Biochemist: Which surface does this nanobody cover on radish heat stress transcription factor A-4a?
The target: MVHEYPKGLCSFYSDIYEVVDDPSLDSIISWSKSNKGFVIWNPQELIEKRIVSRFFCRELSQFISDVELFGFRRVKGSKHMKFTNANFVRGQPDLLKKMQSETSFARFKKRRRAARAKAQVEERLQRLQI
The starting nanobody: QVQLVESGGGLVQTGGSLRLSCAASGRTQYLYSAGWFRQAPGKEREFVSSINFNDGSTFYANSVKGRFTISRDNAKNTVYLQMNSLKAEDTAVYYCAAPLFIPGPVYNEERYDYWGQGTQVTVSS

The two are predicted to dock like this:
Amino acid sequence: MVHEYPKGLCSFYSDIYEVVDDPSLDSIISWSKSNKGFVIWNPQELIEKRIVSRFFCRELSQFISDVELFGFRRVKGSKHMKFTNANFVRGQPDLLKKMQSETSFARFKKRRRAARAKAQVEERLQRLQI
Amino acid sequence: QVQLVESGGGLVQTGGSLRLSCAASGRTQYLYSAGWFRQAPGKEREFVSSINFNDGSTFYANSVKGRFTISRDNAKNTVYLQMNSLKAEDTAVYYCAAPLFIPGPVYNEERYDYWGQGTQVTVSS
């Protein structure tokens, strides 16, 4: 099913939404019970049937890395690979732009915190030189 | 997972021209823009130019407007910086950079995920 997606959206978000929302793939990958994330039921078939080829991935590890890079959090303790984001919601593709924006901002904040930590280490090293 | 490699730097006289290249390799399908930064000795790294891959729009620092032109060859995954009417104050290490999945202009270097190693441009009189 083709949805209307917000302007300026990275294709990863529309592609993952379409794959998860495709009922023909539900035995392999589908919406979670909460409708705020997705589950990979059969990771081997995800690769073997080339479902992730639209993400330019040949290996599961590449796909999982991209999923997390684009703002999904892996749910700990789940029997299956389950991923969530508050703005990845069944029936609400308009939220994908917010997911993209928040993911980009989080990466910026992480780099800013790393820069502050480096500066603090350098300041301490200067203080040790009397 | 993205590698950026600059080339085309060198020594040139005032008023001369150089063309810098930034070749991207690896997982480049989610890059939607790229830019150039430069750092002169003893100075902070500063924005020079950027290009939006989606609509082709270009952006320039005031100090280089009218003299520098950024462009892209989609087929080669390469961004160019044509530098004309070079001045001594253009002497710097020039860096290519790309933010992940941001198509608009990005002036803040902390928003850039990938950086090249830099190429030296020296303008002598």

Structural biologist: A mostly helical one, mixing hydrophobic and charged side chains. The binder's CDR1 lies over target Cys10, Phe12, Phe56 and Asp66, while CDR3 runs from Leu69 and Phe70 along the helix bearing Ser104, Phe108 and several arginines. Numbering is sequential along each chain, without an antibody scheme. Every structure and effect here is predicted, and none is measured.

Biochemist: With the starting design as the reference, tell me if Y112N+D113F compromises binding.

Structural biologist: Yes, it is predicted to. Binder Asp113 forms salt bridges with target Arg107 and Arg111, which phenylalanine cannot do, while binder Tyr112 only grazes that Arg111. Lost charge pairing is a plausible cause, but the variant has no reliable placement to inspect.

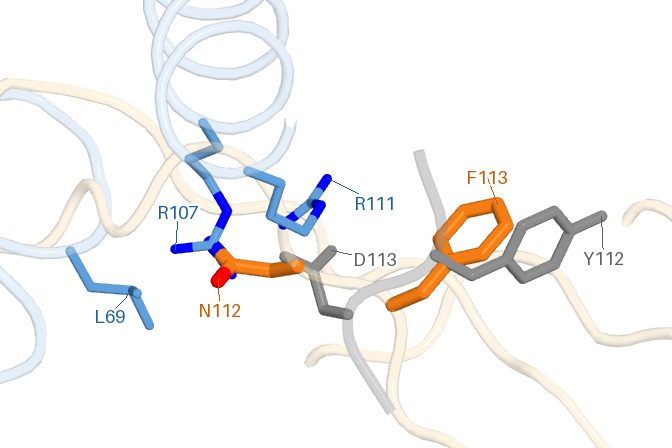
Y112N+D113F overlaid on the reference pose near target Arg107 and Arg111, with old side chains gray, new ones orange and target residues blue. The close-ups each come from a single predicted structure, whose polar contacts are dashed; the description keeps to bonds found in a majority of the models.

Biochemist: How would you describe the impact of Y32R+D113F?

Structural biologist: Negative, most likely. The same salt bridges are forfeited, and arginine replaces binder Tyr32, which touches target Cys10 and hydrogen-bonds to Ser11. The docking is again uncertain, and neither variant isolates D113F.

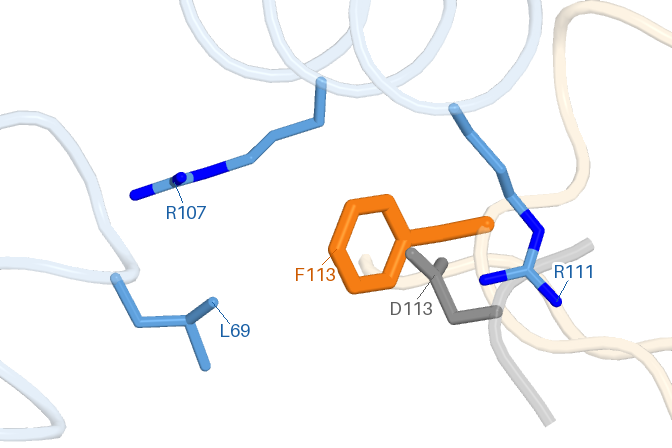
D113F beside target Leu69, Arg107 and Arg111.

Biochemist: Help me understand how F101N+E110V affects recognition.

Structural biologist: Predicted recognition suffers. Binder Phe101 rests against target Phe70, Gln100, Thr103 and Ser104, and binder Glu110 lies on Phe108 while pairing with Arg112. No clear pose emerges, but a small, polar asparagine seems a poor cover for Phe70.

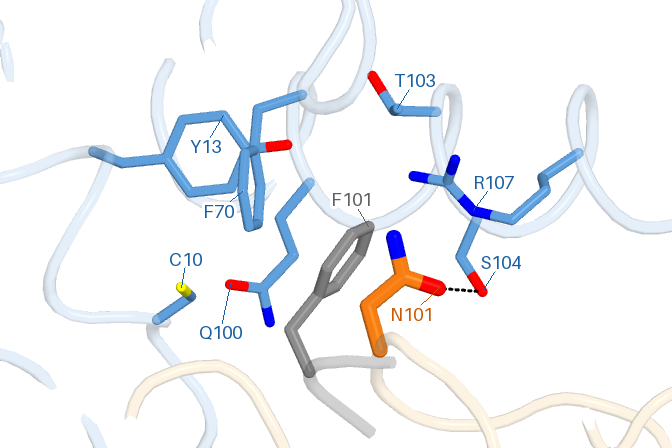
F101N among target Phe70, Gln100, Thr103 and Ser104.

Biochemist: Is R27G+Y30F better, worse or a tie?

Structural biologist: Worse, by prediction. Glycine cannot keep binder Arg27's salt bridge to target Asp66, and Y30F strips the hydroxyl from a ring contacting target Cys10, Phe12 and Phe70. The first looks more drastic, though without a trustworthy complex I cannot separate them.

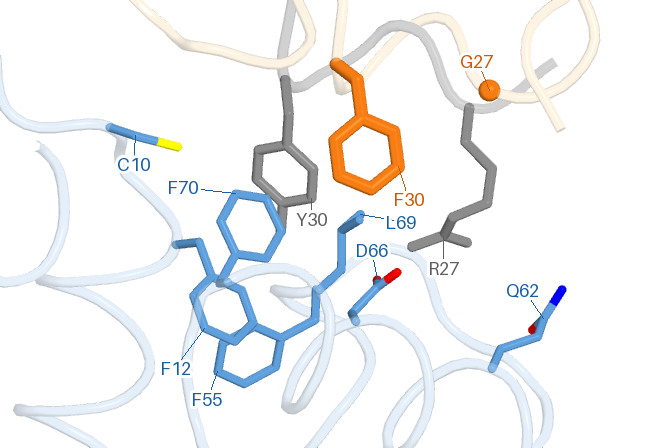
R27G+Y30F laid onto the reference pose, with target Phe12, Asp66 and Phe70.

Biochemist: Does Y30N+E110D compromise binding?

Structural biologist: Yes, in the model. Binder position 30 loses its ring altogether, and position 110 keeps its charge on a shorter arm. The variant's position is unresolved, but asparagine would offer the target's Phe12 and Phe70 little nonpolar surface.

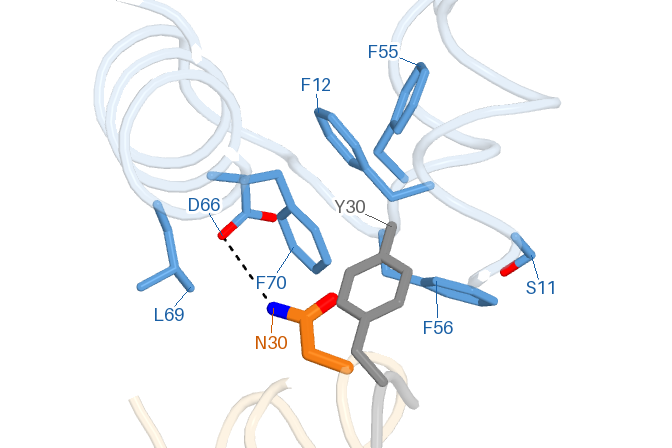
Y30N near target Phe12, Phe56 and Phe70.

Biochemist: What is the impact of Q29R+N108D?

Structural biologist: Probably negative. Binder Gln29 leans on target Phe56, and binder Asn108 just brushes target Phe108. Both mutations put a charge beside an aromatic ring, but with no dependable pose, the contacts leave the loss unexplained.

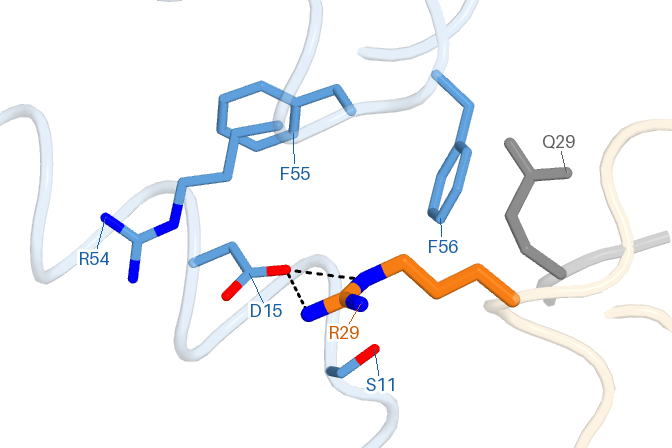
Q29R near target Arg54, Phe55 and Phe56.

Biochemist: How well does F101V+E110S recognise the target?

Structural biologist: Less well than the reference, as modelled. Both side chains shrink, so valine may fall short of target Phe70 and serine may leave target Phe108 uncovered. That is inference, since the variant finds no convincing placement.

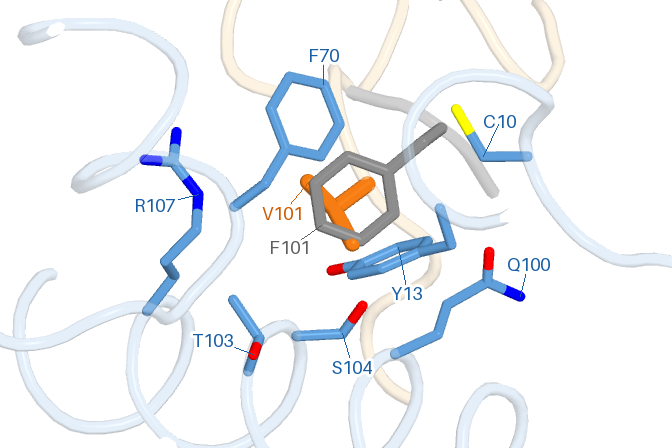
F101V with target Tyr13, Phe70 and Gln100.

Biochemist: Tag Y30E+F101I as better, worse or tie.

Structural biologist: The prediction is worse. Both original binder rings touch target Phe70, and this variant replaces them with an acid and a beta-branched chain. Its arrangement is uncertain, though burying glutamate among phenylalanines would usually be costly.

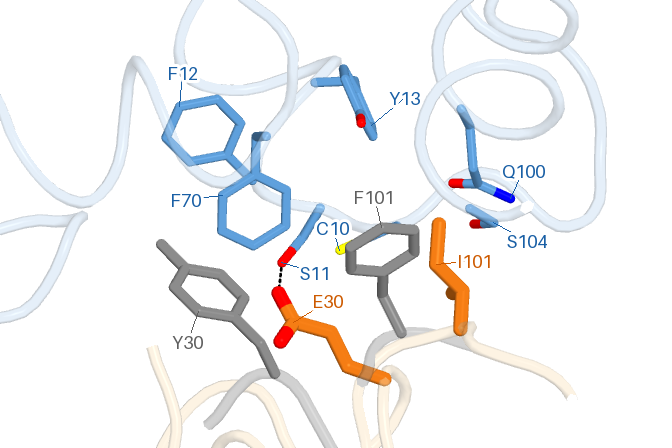
Y30E+F101I beside target Cys10, Phe12 and Phe70.

Biochemist: Tell me whether R27M+F101Y compromises binding.

Structural biologist: It is expected to. Methionine keeps much of binder Arg27's length but cannot pair with target Asp66, and tyrosine adds a hydroxyl to the ring facing target Phe70. Either could matter, and no firm pose settles it.

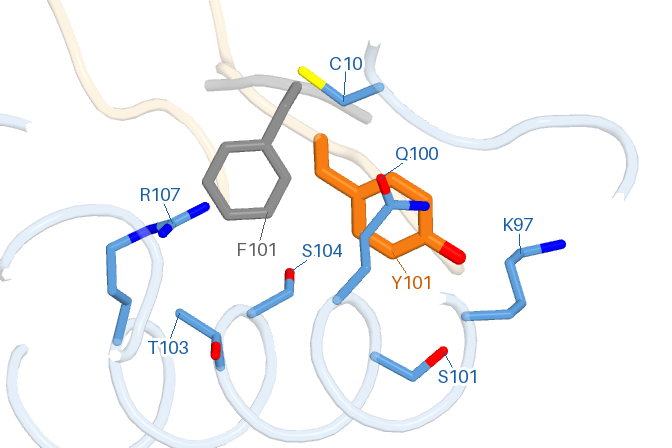
F101Y near target Gln100, Thr103 and Ser104.

Biochemist: How would you describe the impact of E110L+R111W?

Structural biologist: Strongly positive, by prediction, so this becomes the reference. Binder Leu110 gives up the salt bridge to target Arg112 but lies against that residue and Phe108, keeping the backbone hydrogen bond to target Arg111. The binder's old Arg111 touched Phe108 and hydrogen-bonded to Ser104; its new Trp111 spreads across target Ser104, Phe105 and Phe108.

Together they probably cover this aromatic helix face better, and removing a positive charge near the target's arginines may help. Binder Tyr32 loses its contacts with Cys10 and Ser11, so these appear dispensable.

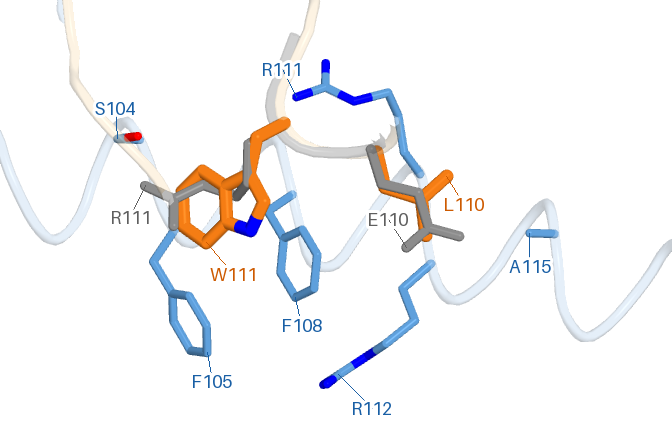
E110L+R111W along target Ser104, Phe105, Phe108 and Arg112.

Biochemist: What does Y32F+I102G do to recognition?

Structural biologist: Predicted recognition looks essentially the same, so the reference stays. Binder Phe32 grazes target Gly8 and Gln100, where tyrosine had no steady contact, and Gly102 retains only a trace of Ile102's contact with Gln100. Binder Asn54 and Phe101 gain hydrogen bonds to target Gly8 and Ser104. Meanwhile, binder Arg27 loses one to the Phe56 backbone and Trp111 leaves Phe105, so gains and losses may cancel.

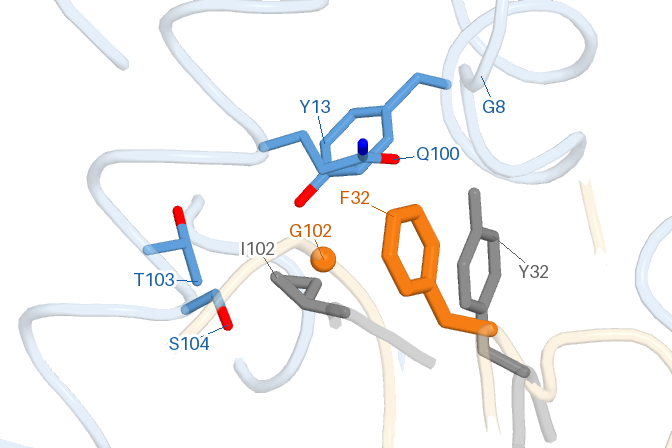
Y32F+I102G near target Gly8, Gln100 and Ser104.

Biochemist: Better, worse or tie for F101L+I102P?

Structural biologist: Far better, as computed, and it is the new reference. Binder Phe101 was touching target Tyr13, Phe70 and Thr103. Leu101 keeps these, adds Cys10, Gln100 and Ser104, and hydrogen-bonds to Ser104 through its backbone. Binder Pro102 stays against target Gln100 and adds a backbone hydrogen bond to it. Neighbouring Pro103 now meets target Ser101, Ser104 and Phe105, although binder Trp111 lets go of Phe105.

Leucine may fit this hollow better than a ring or a beta-branched chain, while proline may hold the loop in a suitable shape. The credit belongs to the pair.

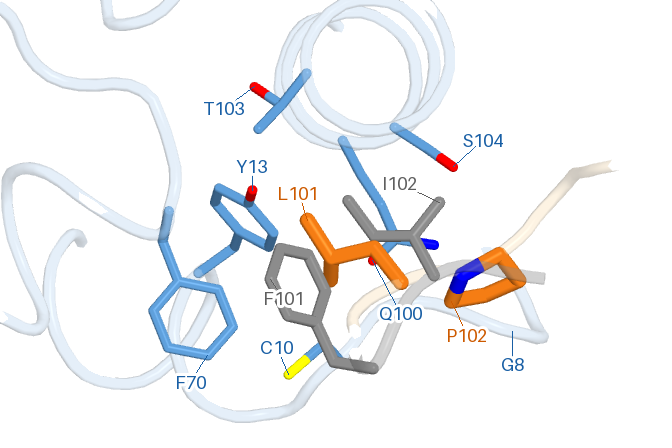
F101L+I102P against target Cys10, Tyr13, Phe70, Gln100 and Ser104.

Biochemist: Does P102Q+L110A compromise binding?

Structural biologist: Yes, modelled binding weakens. Binder Gln102 hydrogen-bonds to target Gln100 and Ser101, but proline's backbone bond is gone. Binder Ala110 still touches target Phe108, Arg111 and Arg112, yet misses Ala115, which leucine reaches. The new polar contacts apparently cannot repay a looser loop, a smaller hydrophobic surface, or both.

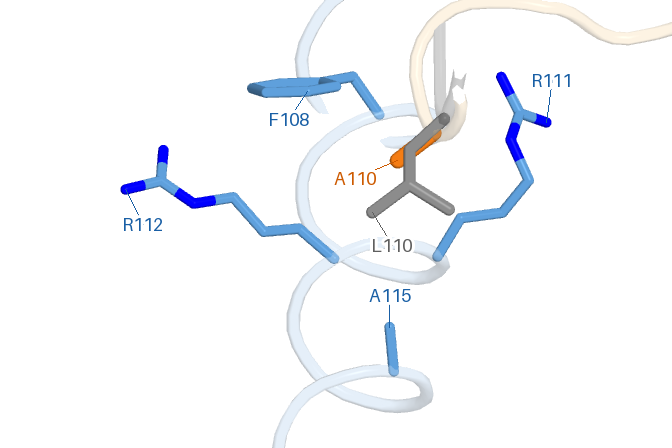
L110A beside target Phe108, Arg111, Arg112 and Ala115.

Biochemist: Describe the impact of L100H+P103V.

Structural biologist: Very negative, most likely. Binder Leu100 spans target Leu69, Phe70 and Arg107, whereas histidine keeps only Leu69. Binder Val103 retains the backbone bond to Ser104 but trades proline's contacts with target Ser101 and Phe105 for Gln100. Binder Leu101 also loses Cys10, Tyr13 and Gln100, suggesting that the loop is unseated. New contacts from binder Tyr32 and Tyr112 do not make up for it.

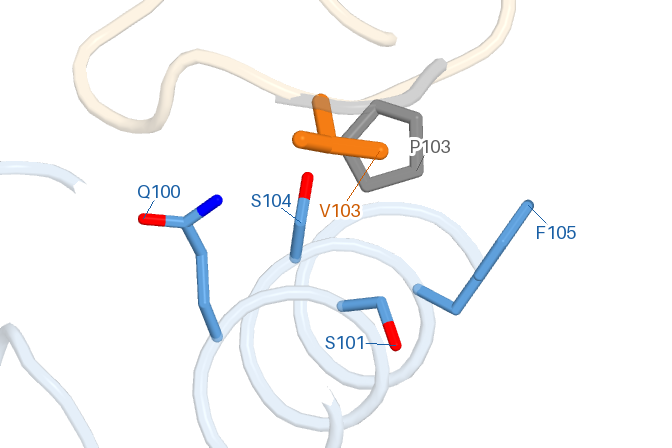
P103V near target Gln100, Ser101, Ser104 and Phe105.

Biochemist: Help me understand the effect of Y30L+P102Y on recognition.

Structural biologist: Predicted recognition suffers badly. Binder Tyr30 covers target Cys10, Phe12, Phe56 and Phe70, and leucine reaches only Phe70. Binder Tyr102 keeps the backbone bond to target Gln100 but no longer nestles against it. Binder Leu101 slips off Cys10 and Gln100, and Pro103 off Phe105, even as Tyr32 returns to Cys10 and Ser11. Both loops seem to lose their fit.

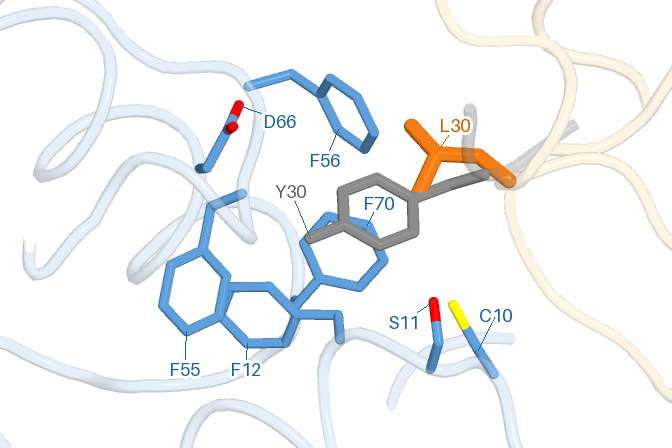
Y30L among target Cys10, Phe12, Phe56 and Phe70.

Biochemist: Which tag does L100Y+N108M get: better, worse or tie?

Structural biologist: Worse, in the prediction. Binder Tyr100 keeps target Leu69 and Arg107 and gains a hydrogen bond to the Leu69 backbone, but loses Phe70, as histidine did. Binder Met108 touches target Phe108 just as asparagine does. Binder Pro102 and Trp111 each lose a backbone hydrogen bond, and Leu101 loses Cys10, so the larger ring may be displacing CDR3.

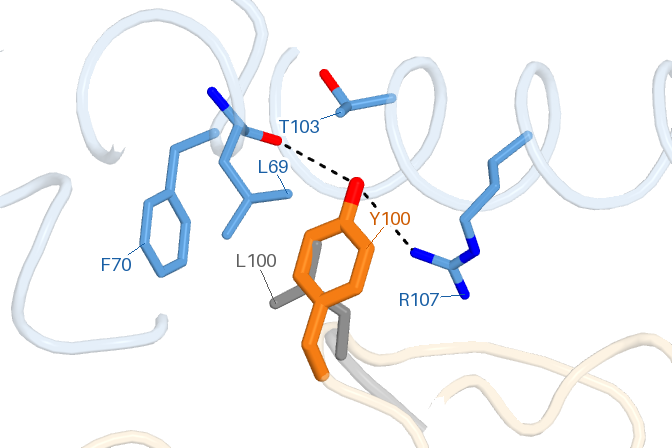
L100Y beside target Leu69, Phe70 and Arg107.

Biochemist: Which design is best overall?

Structural biologist: The one carrying F101L+I102P+E110L+R111W, predicted to be far better than the start, with a confidently modelled interface.
Its sequence: QVQLVESGGGLVQTGGSLRLSCAASGRTQYLYSAGWFRQAPGKEREFVSSINFNDGSTFYANSVKGRFTISRDNAKNTVYLQMNSLKAEDTAVYYCAAPLLPPGPVYNELWYDYWGQGTQVTVSS

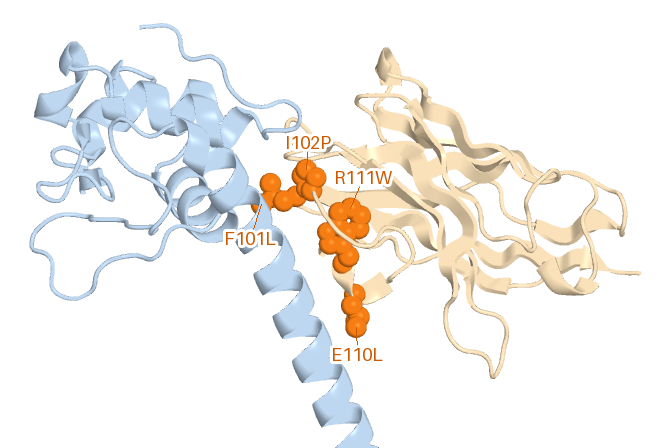
The final complex, with the target pale blue, the binder pale orange and the side chains that differ from the start as orange spheres.

Biochemist: So what does this target want from a binder?

Structural biologist: The predictions favor close hydrophobic coverage of two patches. Around target Phe70, that means a tyrosine at binder position 30 and leucines at 100 and 101, followed by prolines at 102 and 103 whose backbones hydrogen-bond to target Gln100 and Ser104. Around target Phe108, it means leucine at binder position 110 and tryptophan at 111, in place of charged residues. At the edges, they favor keeping binder Arg27 paired with target Asp66, Gln29 against Phe56, and binder Asp113 paired with target Arg107 and Arg111.

They disfavor smaller side chains at binder position 30, rings at 100, small or beta-branched residues at 101 and 110, and replacing either proline. An extra hydrogen bond does not seem worth lost packing. Because the mutations all come in pairs, each single-position preference remains an inference.